# A minibinder against the sheet of ribosomal protein bS6

The target is bS6, a protein of the small ribosomal subunit, here from Bacillota. The site is mostly a face of its β-sheet, where methionines, leucines and a valine form a nonpolar patch ringed by charged residues and loops.

Target sequence: MNKYETMFILKPELEEEAYDTLVERFKGILEGEGAEVTNVNRMGRRKLAYEVKKKFNEGYYVLFNYTGESRATDELERNFRISDDVIRYLFVKEEE

Starting binder, 78 residues: SNSVEEVLEYFEKEKKGADKLETVQDAIVALYTMRMLIKMMRNLVREAGKVGKEEEEKLKAAIKELEEAIERVERRMQ

Here is the predicted structure of the unmutated complex.
Amino acid sequence: MNKYETMFILKPELEEEAYDTLVERFKGILEGEGAEVTNVNRMGRRKLAYEVKKKFNEGYYVLFNYTGESRATDELERNFRISDDVIRYLFVKEEE
Amino acid sequence: SNSVEEVLEYFEKEKKGADKLETVQDAIVALYTMRMLIKMMRNLVREAGKVGKEEEEKLKAAIKELEEAIERVERRMQ
Repeated sequence: MNKYETMFILKPELEEEAYDTLVERFKGILEGEGAEVTNVNRMGRRKLAYEVKKKFNEGYYVLFNYTGESRATDELERNFRISDDVIRYLFVKEEE
Repeated sequence: SNSVEEVLEYFEKEKKGADKLETVQDAIVALYTMRMLIKMMRNLVREAGKVGKEEEEKLKAAIKELEEAIERVERRMQ
């Protein structure tokens, strides 16, 4: 069991319902791999100094804290990479 | 998992953005993001055999630059 943190950035032009749907989908991916999501923080929109994926100078930031095996993080990362709505993501594995 | 190249790219973008923050909300999110990047870079430096010496030195320098940027942002918020 490891502690993880992920911050992912979504397209800024989506409606709140779409953000809710995406957050629940990604949370469900972690839970489907046996992870426990201990915190969800929707940090909201932030202006970016530079384009991300050549299109965006703003993003909607979401933070998850969770515990689980590395497989859960790997599966979530795979899903981020193929999602058109995720423009950037960061993963941190907490060390003891 | 993010590569050293990806992490350094994220670092360059956050570094440039840290001096251009327009709102308190942008600053709060930027501070959190920079702290996460520092943790990611420290983890990469700690992983024996996964980074070369030149990459390690770049990561350590980037950590120091982010720490300085965090201090500048925090001072502006006061």

The binder lays helix 2 across the patch through Val29, Tyr32, Met36 and Met40, while helix 1 runs past target Arg88. Every structure and effect on binding described here is computed rather than measured.

## The helix 1 flank and the start of helix 2

Step 1. Should the binder carry K15L+A18V, its predicted affinity will hold about steady. Neither helix 1 position makes a lasting contact with the target before or after, so the added nonpolar surface apparently finds no partner. The starting design remains the running best.

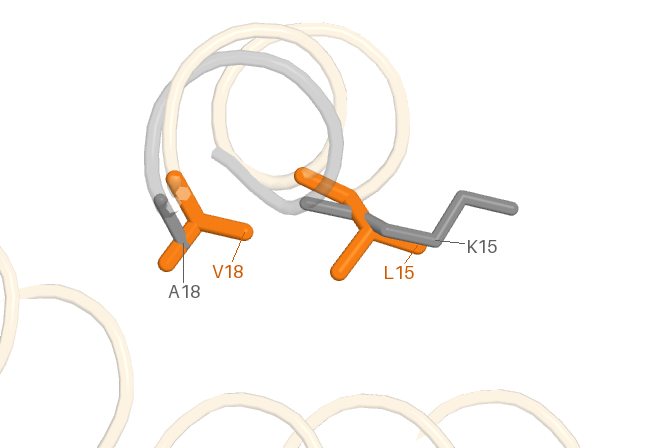
K15L+A18V, with old side chains gray and new ones orange; target residues, blue in close-ups, are too distant to be drawn here. Dashes in these pictures mark polar contacts in a single prediction; the text follows the consensus of the predictions, so the two can differ.

Step 2. Introducing N2R+Q25E leaves predicted affinity about the same, and the pair is not kept. Binder Arg2 hydrogen-bonds to the backbone of target Tyr89, which Asn2 only grazed. Binder Glu25 rests against target Arg46, giving up the glutamine's hydrogen bond to the target Met43 backbone. Elsewhere, binder Leu21 gains packing and Glu14 loses its salt bridge to target Arg46, so gains and losses may cancel.

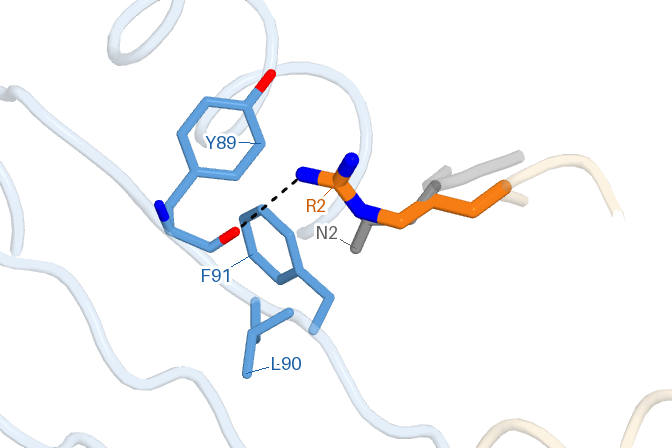
N2R beside target Tyr89, Leu90 and Phe91.

Step 3. The binder with Q25Y+N43R is predicted to fall far short of the running best. Its Gln25 and Asn43 had hydrogen-bonded to the target backbone at Met43 and Lys93, at opposite ends of the site. Larger side chains may not fit there, but the variant cannot be placed reliably, so that remains a guess.

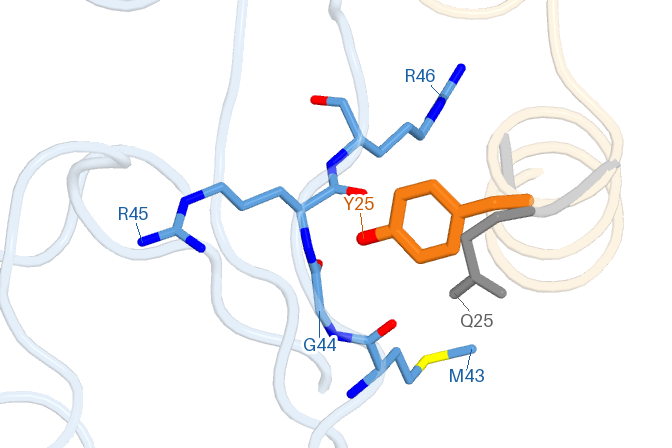
Q25Y laid onto the earlier design's pose, with target Met43, Gly44, Arg45 and Arg46.

Step 4. Should the binder carry K13R+Q25V, its modelled affinity will fall sharply. Binder Arg13 leans on target Tyr50 and Arg88, but like the lysine it holds a positive charge near that arginine. Binder Val25 cannot make the glutamine's hydrogen bond and only brushes target Met43 and Arg45. Either feature could contribute.

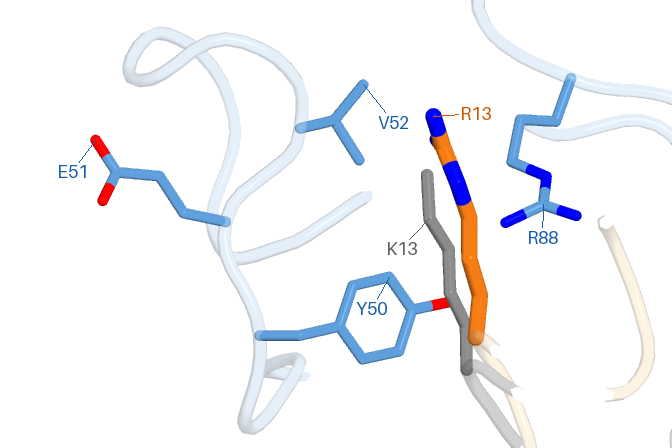
K13R with target Tyr50, Glu51, Val52 and Arg88.

Step 5. Introducing Y10A+T23D raises predicted affinity, and both edits enter the running best. Binder Tyr10 had lain against target Arg88 and Leu90 and hydrogen-bonded to the Tyr89 backbone. Ala10 hardly reaches the target, and position 23 makes no stable contact either way.

The neighbours rearrange, however. Binder Glu14 trades its salt bridge with target Arg46 for one with Arg88, binder Leu21 and Asp26 settle against target Lys47, and binder Gln25 swaps its hydrogen bond for packing against target Arg46. Removing the ring may allow better seating, though the aspartate could also help by stabilizing the start of helix 2.

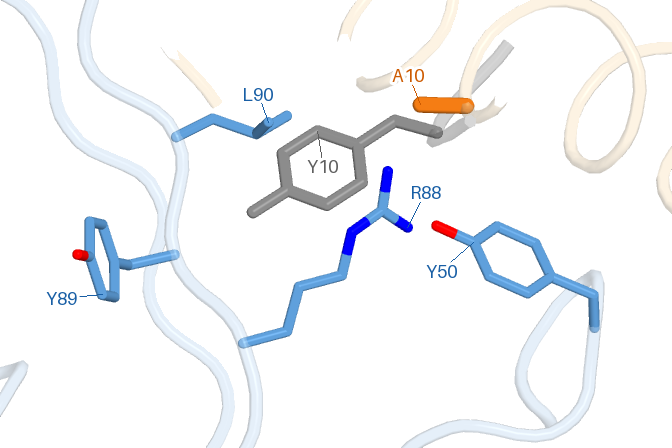
Y10A with target Tyr50, Arg88, Tyr89 and Leu90.

## The sheet face and the loop around target Tyr50

Step 6. The binder with E14M+M36V is predicted to underperform the running best by a wide margin, and has no dependable pose. Methionine cannot keep binder Glu14's salt bridge to target Arg88. Binder Met36 had stretched over target Glu5, Thr6, Met7, Leu90 and Val92, a surface that a short, branched valine probably cannot cover.

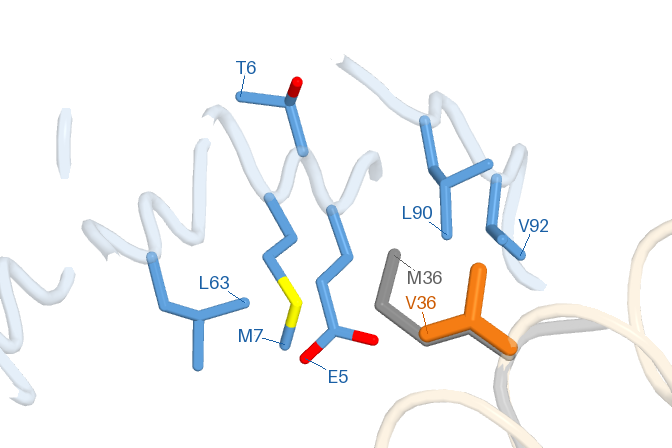
M36V laid onto the earlier design's pose, with target Glu5, Met7, Leu90 and Val92.

Step 7. With K13F+E14Y, affinity is expected to fall. Binder Phe13 extends the lysine's contact with target Tyr50 to Ala49 and Val52, and binder Tyr14 hydrogen-bonds to target Tyr61. But the salt bridge to target Arg88 is gone, and binder Met36 slips off target Leu90. The new contacts seem not to repay those losses.

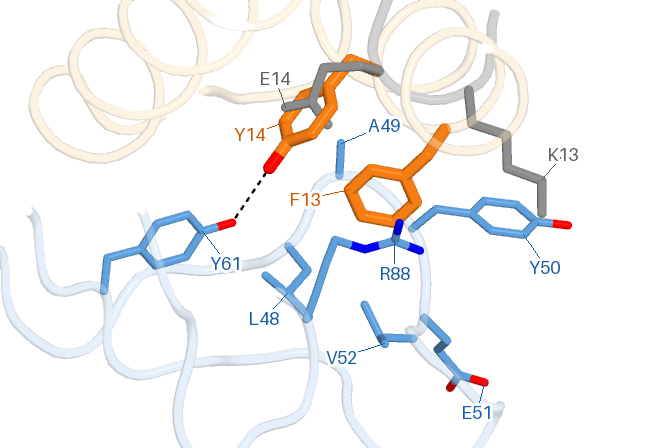
K13F+E14Y with target Ala49, Tyr50, Val52, Tyr61 and Arg88.

Step 8. Introducing T33I+N43D lowers computed affinity. Binder Ile33 packs against target Tyr61, which the threonine only skimmed, and binder Leu37 meets target Leu90. Binder Asp43, however, loses the hydrogen bond to the target Lys93 backbone. Asparagine's side chain can donate a hydrogen bond and aspartate's cannot, making this the likelier cost, although the edits are not separated.

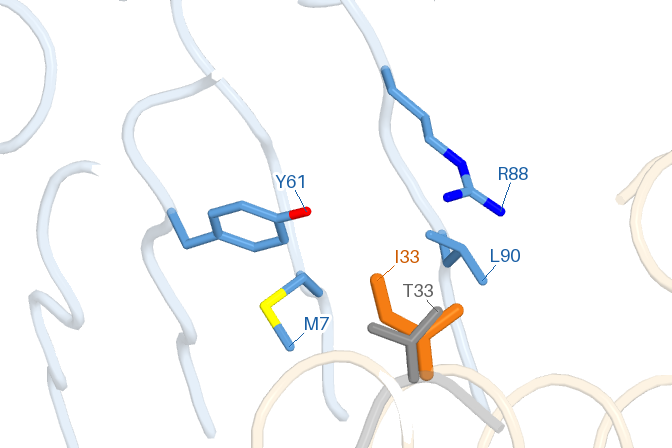
T33I with target Met7, Tyr61, Arg88 and Leu90.

Step 9. The binder with A18V+Y32Q is predicted to trail the running best. Binder Gln32 preserves the hydrogen bond to target Glu5 but loses the ring's packing against target Glu5, Met7, Met43 and Leu63. Binder position 18 stays at the fringe of target Ala49, so the missing ring is the more plausible cause.

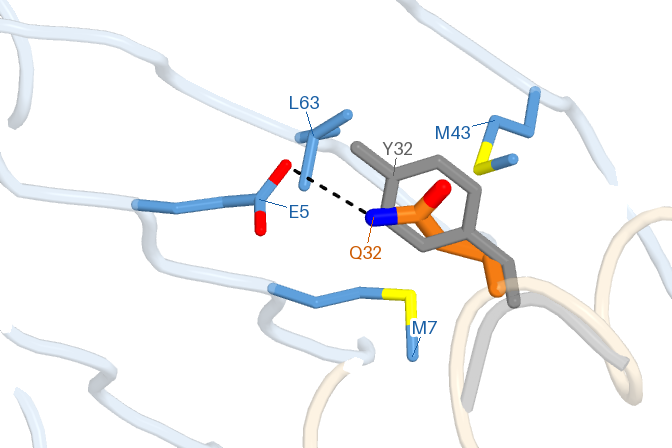
Y32Q with target Glu5, Met7, Met43 and Leu63.

## The binder's N-terminus

Step 10. Should the binder carry S1F+K13F, its predicted affinity will drop. Binder Ser1 has no settled contact in the running best, whereas Phe1 lies against target Tyr4, Thr73, Phe91 and Lys93 and makes a backbone hydrogen bond to target Glu77. Binder position 13 moves from target Tyr50 to Leu48. The whole pose shifts, breaking binder Glu14's salt bridge and the packing against target Arg46 and Lys47, which may outweigh the gains at the terminus.

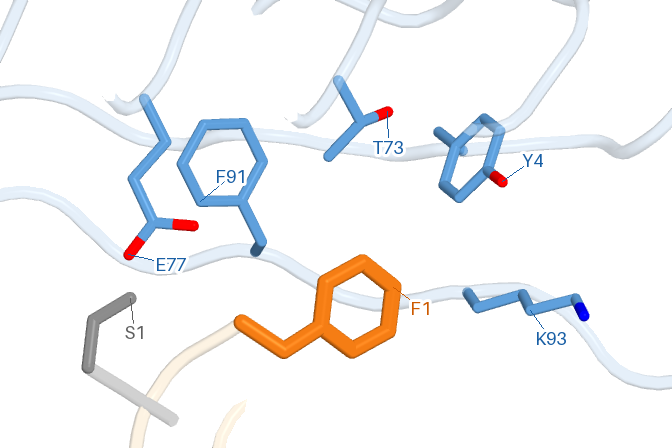
S1F, with the old binder laid onto the new pose, beside target Tyr4, Thr73, Glu77, Phe91 and Lys93.

## The middle of helix 2

Step 11. Introducing Y32M+M36L lowers modelled affinity. Binder Met32 still touches target Met7 and Met43, but loses Leu63 and both the packing and the hydrogen bond at Glu5. Binder Leu36 retains the methionine's partners except target Thr6. Being nonpolar appears insufficient here, and shape and a polar tip probably matter too.

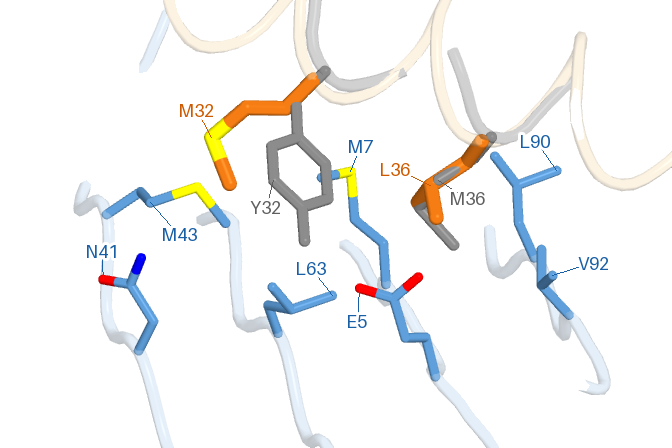
Y32M+M36L with target Glu5, Met7, Met43, Leu63, Leu90 and Val92.

Step 12. The binder with Q25E+T33V is predicted to outbind the running best, and both edits are carried forward. The contacts explain little: binder Glu25 rests on target Arg46 as the glutamine did, and binder Val33, like the threonine, only skims target Met7, Tyr61, Arg88 and Leu90. Binder Leu37 does gain packing against target Leu90.

Plausibly, the negative charge suits the arginine, while valine replaces a hydroxyl with a methyl beside the nonpolar patch. Q25E brought no net gain alongside N2R in step 2, but the background differed, so neither edit can take sole credit.

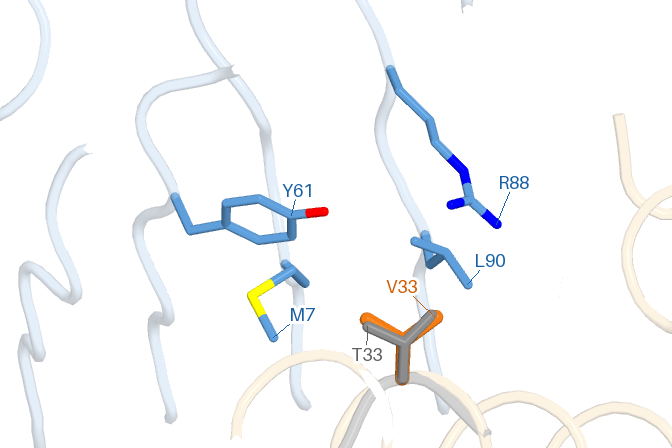
T33V with target Met7, Tyr61, Arg88 and Leu90.

Step 13. With Y32Q+M36L, affinity is expected to fall steeply. Binder Gln32 now makes no hydrogen bond to target Glu5 and scarcely reaches Met7 and Met43. Binder Leu36 again misses target Thr6, and binder Leu37 leaves target Leu90. Together with steps 9 and 11, this suggests that the tyrosine is a main anchor.

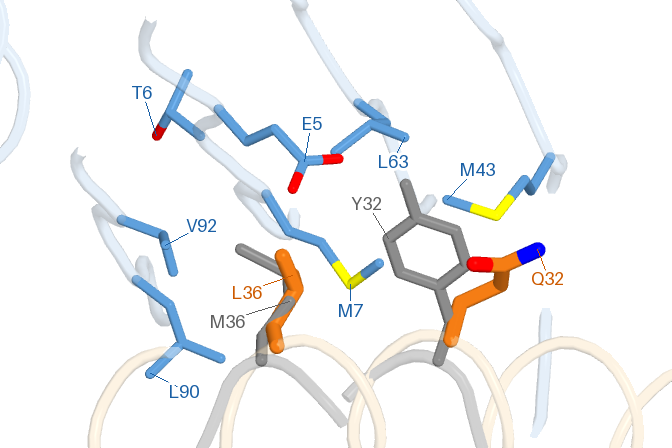
Y32Q+M36L with target Glu5, Thr6, Met7, Met43, Leu63, Leu90 and Val92.

## The target's C-terminal edge and the Ala49 loop

Step 14. Introducing K13V+K39R lowers predicted affinity. Binder Arg39 keeps the salt bridge to target Glu5 and the contact with Val92, but drops the lysine's bridge to target Glu94, so equal charge does not guarantee equal geometry. Binder Val13 loses target Tyr50, and binder Glu14 comes away from target Ala49 and Tyr50. Either region could account for the decline.

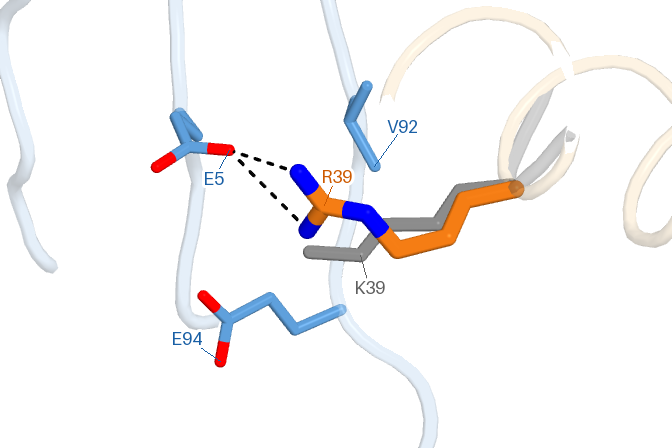
K39R with target Glu5, Val92 and Glu94.

Step 15. The binder with G17V+N43W is computed to bind far more weakly than the running best, and no trustworthy pose emerges. Binder Gly17 had sat just within reach of target Ala49, where a side chain might crowd the loop. Tryptophan is also unlikely to reproduce binder Asn43's hydrogen bond to the target Lys93 backbone.

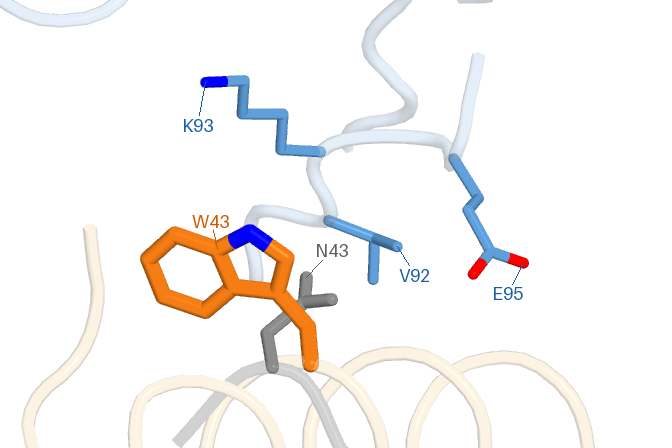
N43W laid onto the earlier design's pose, with target Val92, Lys93 and Glu95.

Step 16. Should the binder carry G17W+N43E, its predicted affinity will fall heavily, again without a reliable pose to inspect. Binder Glu43 has no side-chain donor for the target Lys93 backbone and would bring negative charge toward the target's acidic tail. Binder Trp17 might collide with the loop at target Ala49.

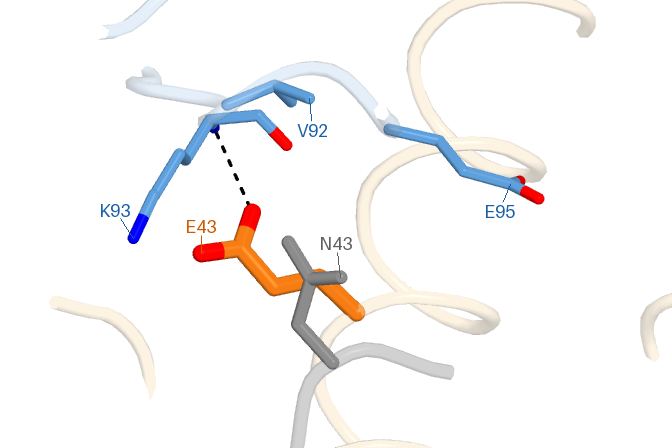
N43E laid onto the earlier design's pose, with target Val92, Lys93 and Glu95.

## The whole interface

The best design overall comes from step 12. It carries Y10A+T23D+Q25E+T33V, has a confidently modelled interface, and is predicted to bind far better than the start.

Final sequence: SNSVEEVLEAFEKEKKGADKLEDVEDAIVALYVMRMLIKMMRNLVREAGKVGKEEEEKLKAAIKELEEAIERVERRMQ

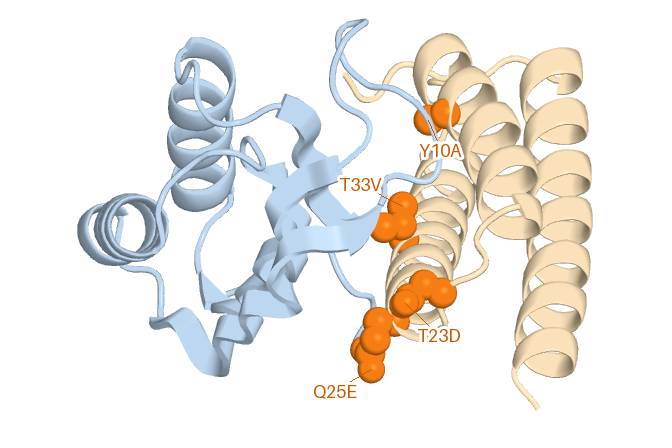
The final complex, with the target pale blue, the binder pale orange and side chains that differ from the start as orange spheres.

Because the edits came in pairs, preferences at single positions are inferences. The predictions favor a binder whose helix 2 covers the sheet with nonpolar Val29, Met36, Leu37 and Met40, while Tyr32 supplies both a ring for packing and a hydroxyl for target Glu5. Toward the target's tail, they favor binder Lys39 between target Glu5 and Glu94, and the small amide of binder Asn43 at the target Lys93 backbone. Binder Arg46 adds a salt bridge to target Glu95.

On the basic side of the site, they favor acidic residues: binder Glu14 at target Arg88, Glu25 at target Arg46 and Asp26 at target Lys47. Binder Lys13 rests on target Tyr50, and the favored background has a small Ala10, Asp23 in the loop and a compact, nonpolar Val33.

The predictions disfavor designs that replace binder Tyr32, Lys39 or Asn43, shorten Met36, remove Glu14's charge or enlarge Gly17. Extra aromatic contacts at the rim also fare poorly when they come at the expense of the established salt bridges and packing.